Engineer: The target is the C-terminal domain of a bacterial bifunctional deaminase-reductase. What is the site like?

Analyst: It is a largely hydrophobic pocket, floored by strands and rimmed by helices and loops bearing several acidic residues.

Engineer: The target sequence is: MRKLKLYIATSLDGKIARKDDSVDWLPDPNAGEDYGYQNFLAEIDTLVMGYKTYEVCLKLGEWPYEGKTTYVFTRDVTKPQIPAVQLISQNPVEFVKDLLQQEGKDIWLVGGGEINTLLHDAGLIDSYYIAFIPIILGEGIELLPEVRKQQNLVLTQHQVYENGLVMLYLEKVSS

The starting binder, an 81-residue, three-helix minibinder, is: MTREEELARLQRRYYRNNRRMREFADENPGFRPKFDAMDAGNGELADALDADDPDFDRVRALLREYQGRYLGMLAFVLAAQ

The predicted pose of the binder on its target:
Amino acid sequence: MRKLKLYIATSLDGKIARKDDSVDWLPDPNAGEDYGYQNFLAEIDTLVMGYKTYEVCLKLGEWPYEGKTTYVFTRDVTKPQIPAVQLISQNPVEFVKDLLQQEGKDIWLVGGGEINTLLHDAGLIDSYYIAFIPIILGEGIELLPEVRKQQNLVLTQHQVYENGLVMLYLEKVSS
Amino acid sequence: MTREEELARLQRRYYRNNRRMREFADENPGFRPKFDAMDAGNGELADALDADDPDFDRVRALLREYQGRYLGMLAFVLAAQ
Repeated sequence: MRKLKLYIATSLDGKIARKDDSVDWLPDPNAGEDYGYQNFLAEIDTLVMGYKTYEVCLKLGEWPYEGKTTYVFTRDVTKPQIPAVQLISQNPVEFVKDLLQQEGKDIWLVGGGEINTLLHDAGLIDSYYIAFIPIILGEGIELLPEVRKQQNLVLTQHQVYENGLVMLYLEKVSS
Repeated sequence: MTREEELARLQRRYYRNNRRMREFADENPGFRPKFDAMDAGNGELADALDADDPDFDRVRALLREYQGRYLGMLAFVLAAQ
């Protein structure tokens, strides 16, 4: 059964970025740990993301998700796009509901925060893979900004790393 | 494809991707520390790519390690948007 999966880092106080969008606090890329990313990526055949997230991905390098299907949500499907993606102007909740009924591997909800909250509030996120970073940021962009729906989660797996990061694998409780 | 052609392709891809991150860091100061960390970790790869008689297995392994570090970093950076 196909699942929608969120893979994201958060501070102790529930922030995913500083107010100035700086990401200096995210894990050192040279630490020799991938925090479960390769295993996660192997589960995925489809990506969904917002247009700002897509633009940042393009600016940072060549498209890295060859062989996977990518949908980018935007109200204006005439915006520039590369052949590897499809721009989607349908309501994201309705589109993802239909996508989850199709055959395939799992779907990666890449971000950003607004789309994450929208899909969470619709009850559509099945798995929350959280890289918990031992820092209090104080101010910043919330993990689920303006979230409205309470949702119980069950911890199915965890991994503690020497730098103090804890990877939490949480599943939505269906009922 | 010859050995030399494959190495040249690997080298061009690495330099292009690293250049894109540098350019993004120039426009987005909050990303600069991530680019600096990535760049500082590339010394062994850069040496292997520049070697007079390159070891394709070693270069490929180092490029895979670089790409793994890049993709893992990218996943968290994109999620923070």

Analyst: All structures here are computed, and each effect on binding is a model's judgement of the interface, not a measurement.

Engineer: Binder Arg20, in helix 1, rests on target Leu60 and Gly61. How does R20F alter recognition?

Analyst: Predicted recognition worsens sharply. The ring meets target Leu60 and Pro64, but binder Asn17 loses its hydrogen bond to the target's Glu62 backbone. This loop edge probably prefers a flexible, polar partner. The starting design remains the parent.

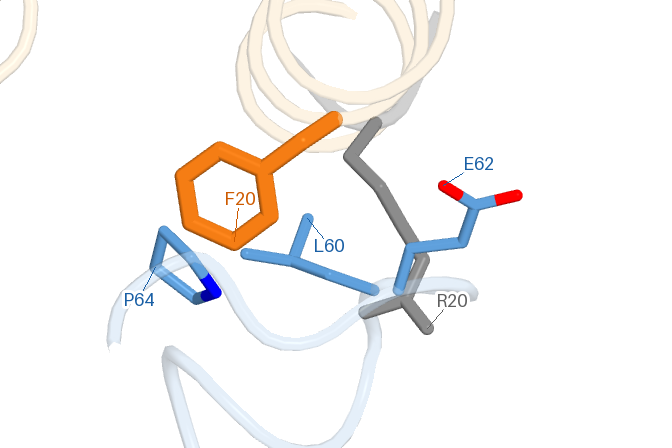
R20F near target Leu60, Glu62 and Pro64, with the old binder laid onto the new pose, the old side chain gray, the new orange and target residues blue. Throughout, dashed lines are the polar contacts of just the one model drawn; the description keeps to bonds found in a majority of the models.

Engineer: Binder Leu71, in helix 3, lies against target Tyr37 and Pro64. Would you expect L71K to destabilise the complex?

Analyst: Yes, it is likely destabilised, so the parent stays. Lysine touches the same residues, so contacts don't explain it; a positive charge may sit poorly there.

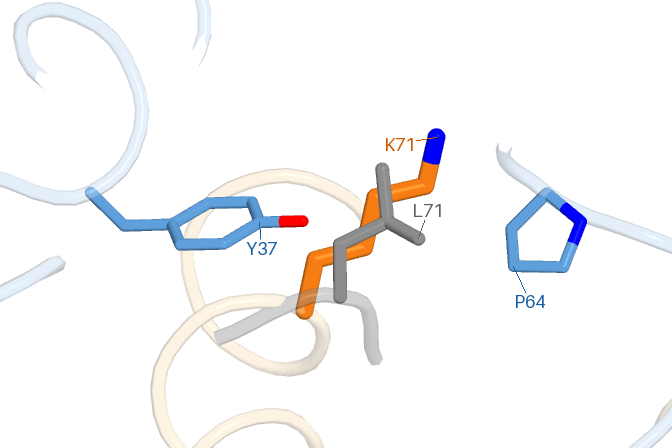
L71K with target Tyr37 and Pro64.

Engineer: What does L71D, at that same spot, do to binding?

Analyst: It strengthens predicted binding, and this design becomes the parent. Aspartate hardly reaches either residue, while binder Leu78 gains contact with target Tyr65. A shorter side chain may let helix 3 settle better, though charge could also matter.

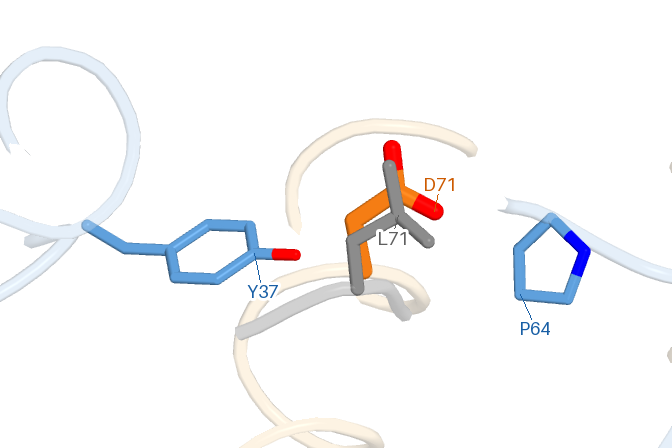
L71D with target Tyr37 and Pro64.

Engineer: Binder Phe76, in helix 3, fills the pocket formed by target Tyr7, Ile8, Ala9, Leu26, Pro27, Tyr35 and Ala131. How does F76Y affect recognition?

Analyst: Modelled recognition is much worse, with no reliable pose. The added hydroxyl presumably finds neither room nor a partner in that greasy pocket.

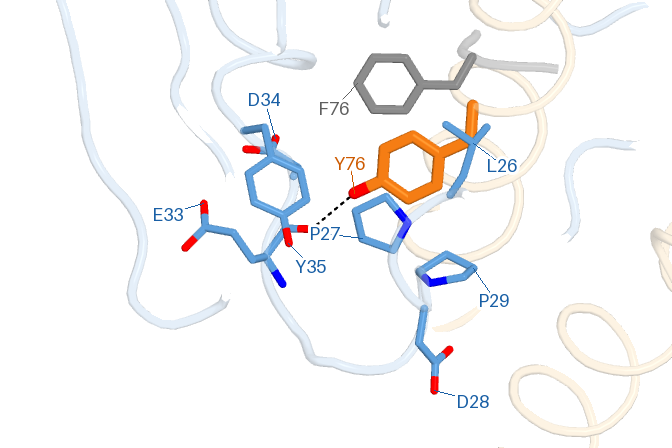
F76Y with target Leu26, Pro27, Asp28, Pro29, Glu33, Asp34 and Tyr35.

Engineer: The binder's C-terminal Gln81 leans on target Thr53 and Val56. Would Q81G destabilise the complex?

Analyst: Yes, severely, by prediction; the binder cannot be placed with confidence. Glycine offers that target helix no side chain and may fray the end of binder helix 3.

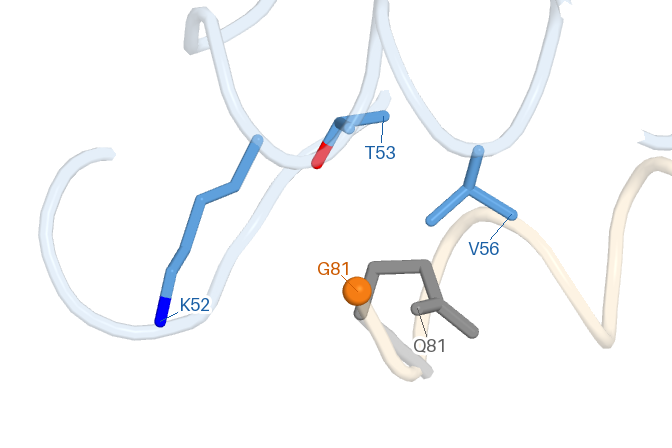
Q81G with target Lys52, Thr53 and Val56.

Engineer: Binder Tyr70, in helix 3, hydrogen-bonds to the backbone of target Leu60. What does Y70F do to binding?

Analyst: Nothing notable; predicted binding holds steady, and the parent keeps tyrosine. The bond goes, but the ring packs against Leu60, which may compensate.

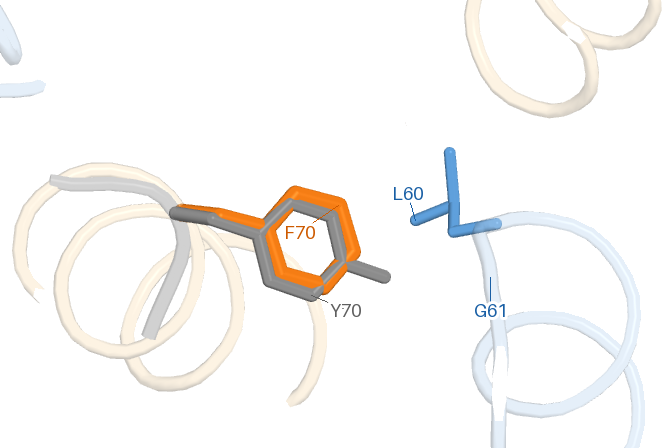
Y70F with target Leu60 and Gly61.

Engineer: Back to binder Phe76 in its pocket. How does F76S alter recognition?

Analyst: Predicted recognition falls steeply, leaving no trustworthy pose. Small, polar serine probably leaves the hydrophobic cavity empty.

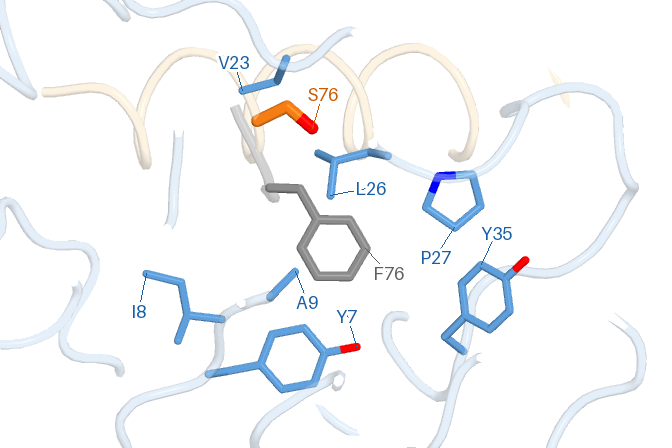
F76S with target Tyr7, Ile8, Ala9, Val23, Leu26, Pro27 and Tyr35.

Engineer: Would F76W destabilise the complex?

Analyst: Yes, it is likely much less stable. Tryptophan keeps most pocket contacts, trading target Leu26 for Leu165, but binder Arg13 loses its salt bridge to target Glu62. The larger ring may shift the whole binder, suggesting a pocket sized for phenylalanine.

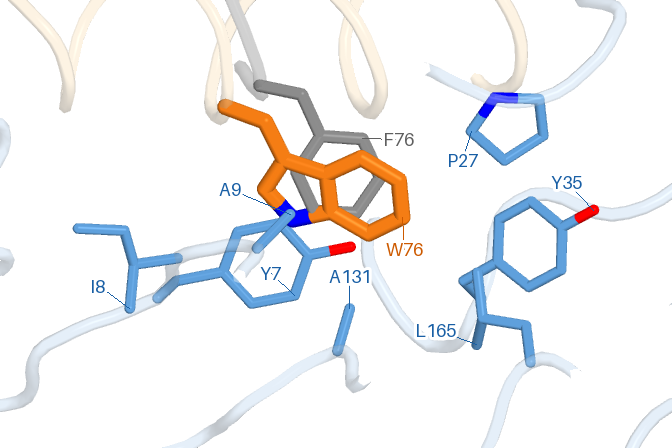
F76W with target Tyr7, Ile8, Ala9, Pro27, Tyr35, Ala131 and Leu165.

Engineer: Binder Met21, in helix 1, only grazes target Leu60 in the parent. What does M21I do to binding?

Analyst: It greatly weakens predicted binding, and no dependable pose emerges. So light a contact cannot explain that. Isoleucine branches close to the backbone and may disturb the binder's own helix packing.

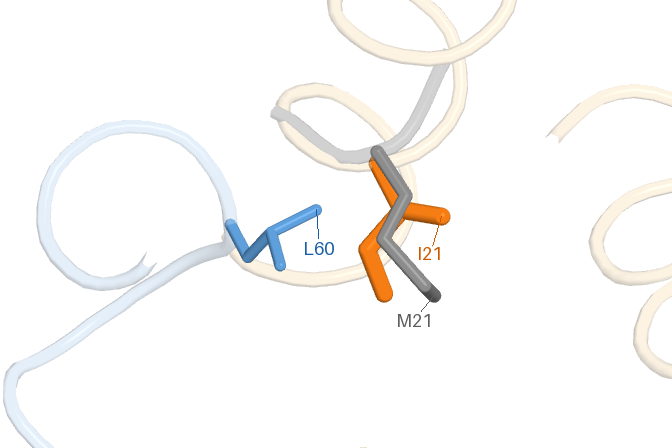
M21I with target Leu60.

Engineer: And how does M21V alter recognition?

Analyst: Modelled recognition worsens markedly. Valine does pack against target Leu60, but binder Arg16, Arg20 and Pro33 lose contact with target Glu62, Leu60 and Asp24, respectively. Valine shares isoleucine's branching, so unbranched methionine may be holding the helices in position.

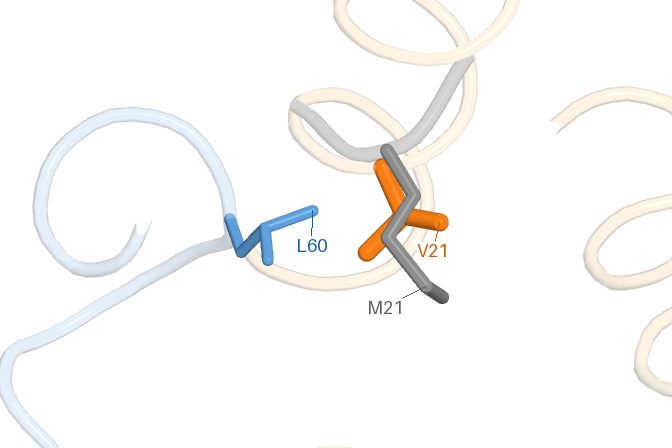
M21V with target Leu60.

Engineer: In the parent, binder Arg20 lies along target Lys59, Leu60 and Gly61, hydrogen-bonding to the Gly61 backbone. Would R20K destabilise the complex?

Analyst: No, it is likely stabilised, making L71D/R20K the parent. Lysine keeps the packing and bonds to the target's Leu58 backbone instead. Binder Tyr70 picks up the Gly61 backbone, and binder Arg9 gains a salt bridge to target Glu66, though Arg16 loses its bridge to Glu62. A slim, positive side chain seems to suit the backbone carbonyls at this helix end, which phenylalanine cannot hydrogen-bond to.

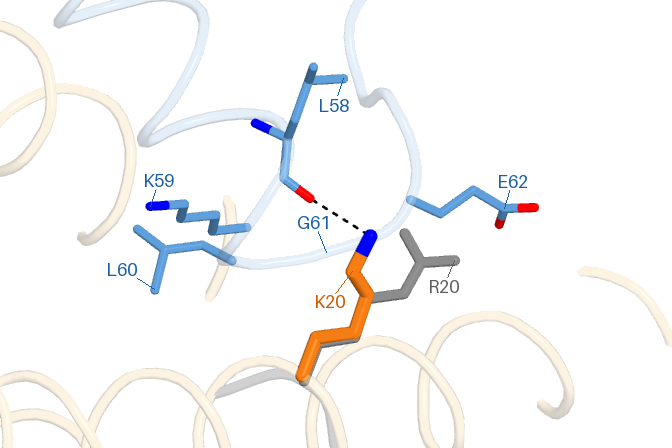
R20K with target Leu58, Lys59, Leu60, Gly61 and Glu62.

Engineer: Binder Phe31, in helix 2, sits against target Leu60. What does F31E do to binding?

Analyst: Predicted binding weakens drastically, without a credible pose. Glutamate probably spoils the hydrophobic cover around Leu60, and nearby target Asp24 may repel it.

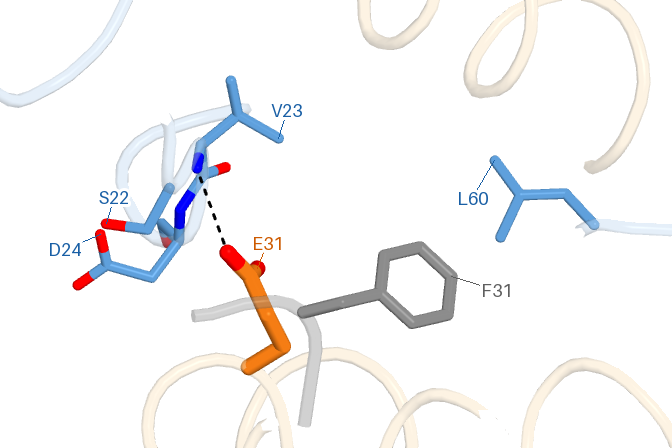
F31E with target Ser22, Val23, Asp24 and Leu60.

Engineer: Binder Gly72, in helix 3, just brushes target Tyr37. How does G72Q alter recognition?

Analyst: Predicted recognition is essentially unchanged, so glycine stays. Glutamine hydrogen-bonds to target Tyr7 and contacts Asp34, Tyr35 and Tyr37. Those gains may only offset the cost of confining a flexible, polar side chain.

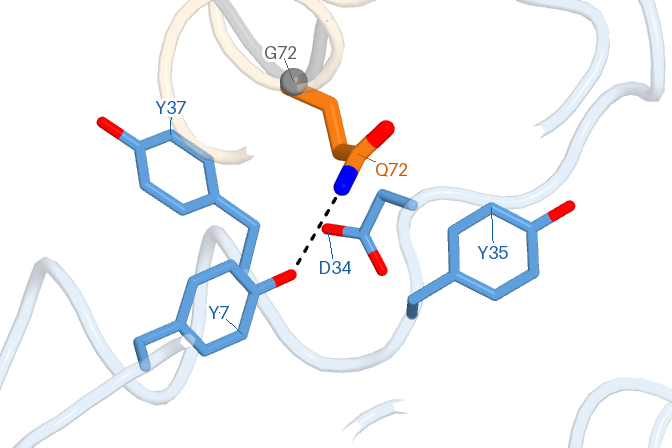
G72Q with target Tyr7, Asp34, Tyr35 and Tyr37.

Engineer: Binder Arg16, in helix 1, touches target Glu62. Would R16N destabilise the complex?

Analyst: No, stability likely stays about the same, and the parent stands. Asparagine keeps the contact and hydrogen-bonds to Glu62. Neighbouring binder arginines may already supply enough positive charge.

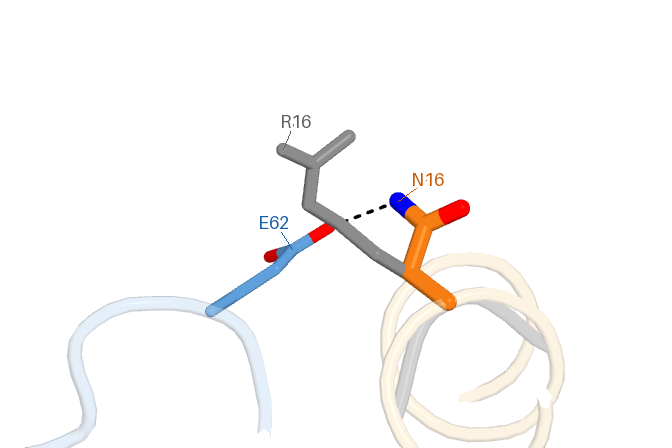
R16N with target Glu62.

Engineer: Binder Ala79, in helix 3, tucks against target Ile8. What does A79Y do to binding?

Analyst: It weakens predicted binding heavily, and the binder's placement becomes uncertain. There is probably no room for a ring against the pocket floor.

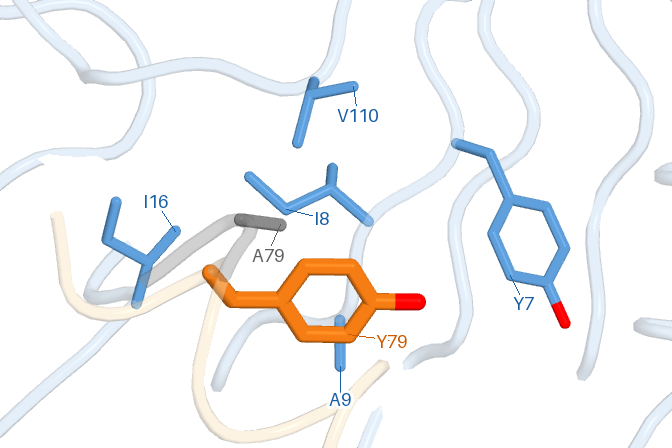
A79Y with target Tyr7, Ile8, Ala9, Ile16 and Val110.

Engineer: Which design comes out best overall?

Analyst: L71D/R20K, which has a confidently modelled interface and is predicted to bind better than the start. Its sequence is: MTREEELARLQRRYYRNNRKMREFADENPGFRPKFDAMDAGNGELADALDADDPDFDRVRALLREYQGRYDGMLAFVLAAQ

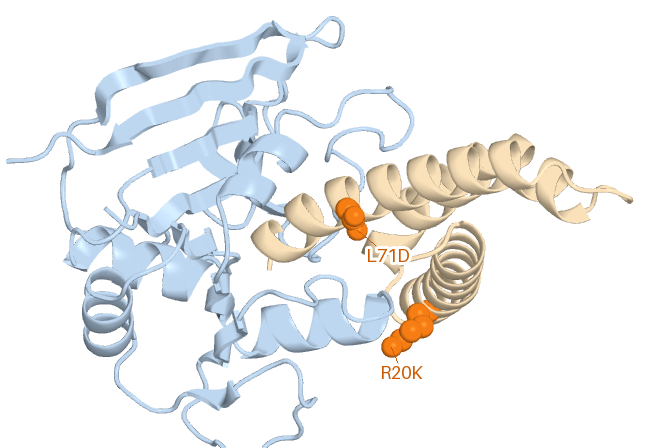
The whole final complex, with the target pale blue, the binder pale orange and the L71D and R20K side chains as orange spheres.

Engineer: So what does this target want from a binder?

Analyst: The predictions favor a closely fitted helix 3: phenylalanine at binder position 76, small alanine at 79 and glutamine over glycine at 81. Binder Leu74, Ala75 and Leu78 add hydrophobic packing, though they go untested. At 71, short, acidic aspartate is preferred to leucine or lysine.

Around target Leu60, they favor binder Phe31, unbranched Met21 and lysine at 20, with helix 1 arginines facing target Glu62 and Glu66. Binder positions 16, 70 and 72 each tolerate the one swap tried.

They argue against resizing or adding polarity to the ring at 76, bulk at 79, an aromatic at 20, branching near the backbone at 21 and an acid at 31.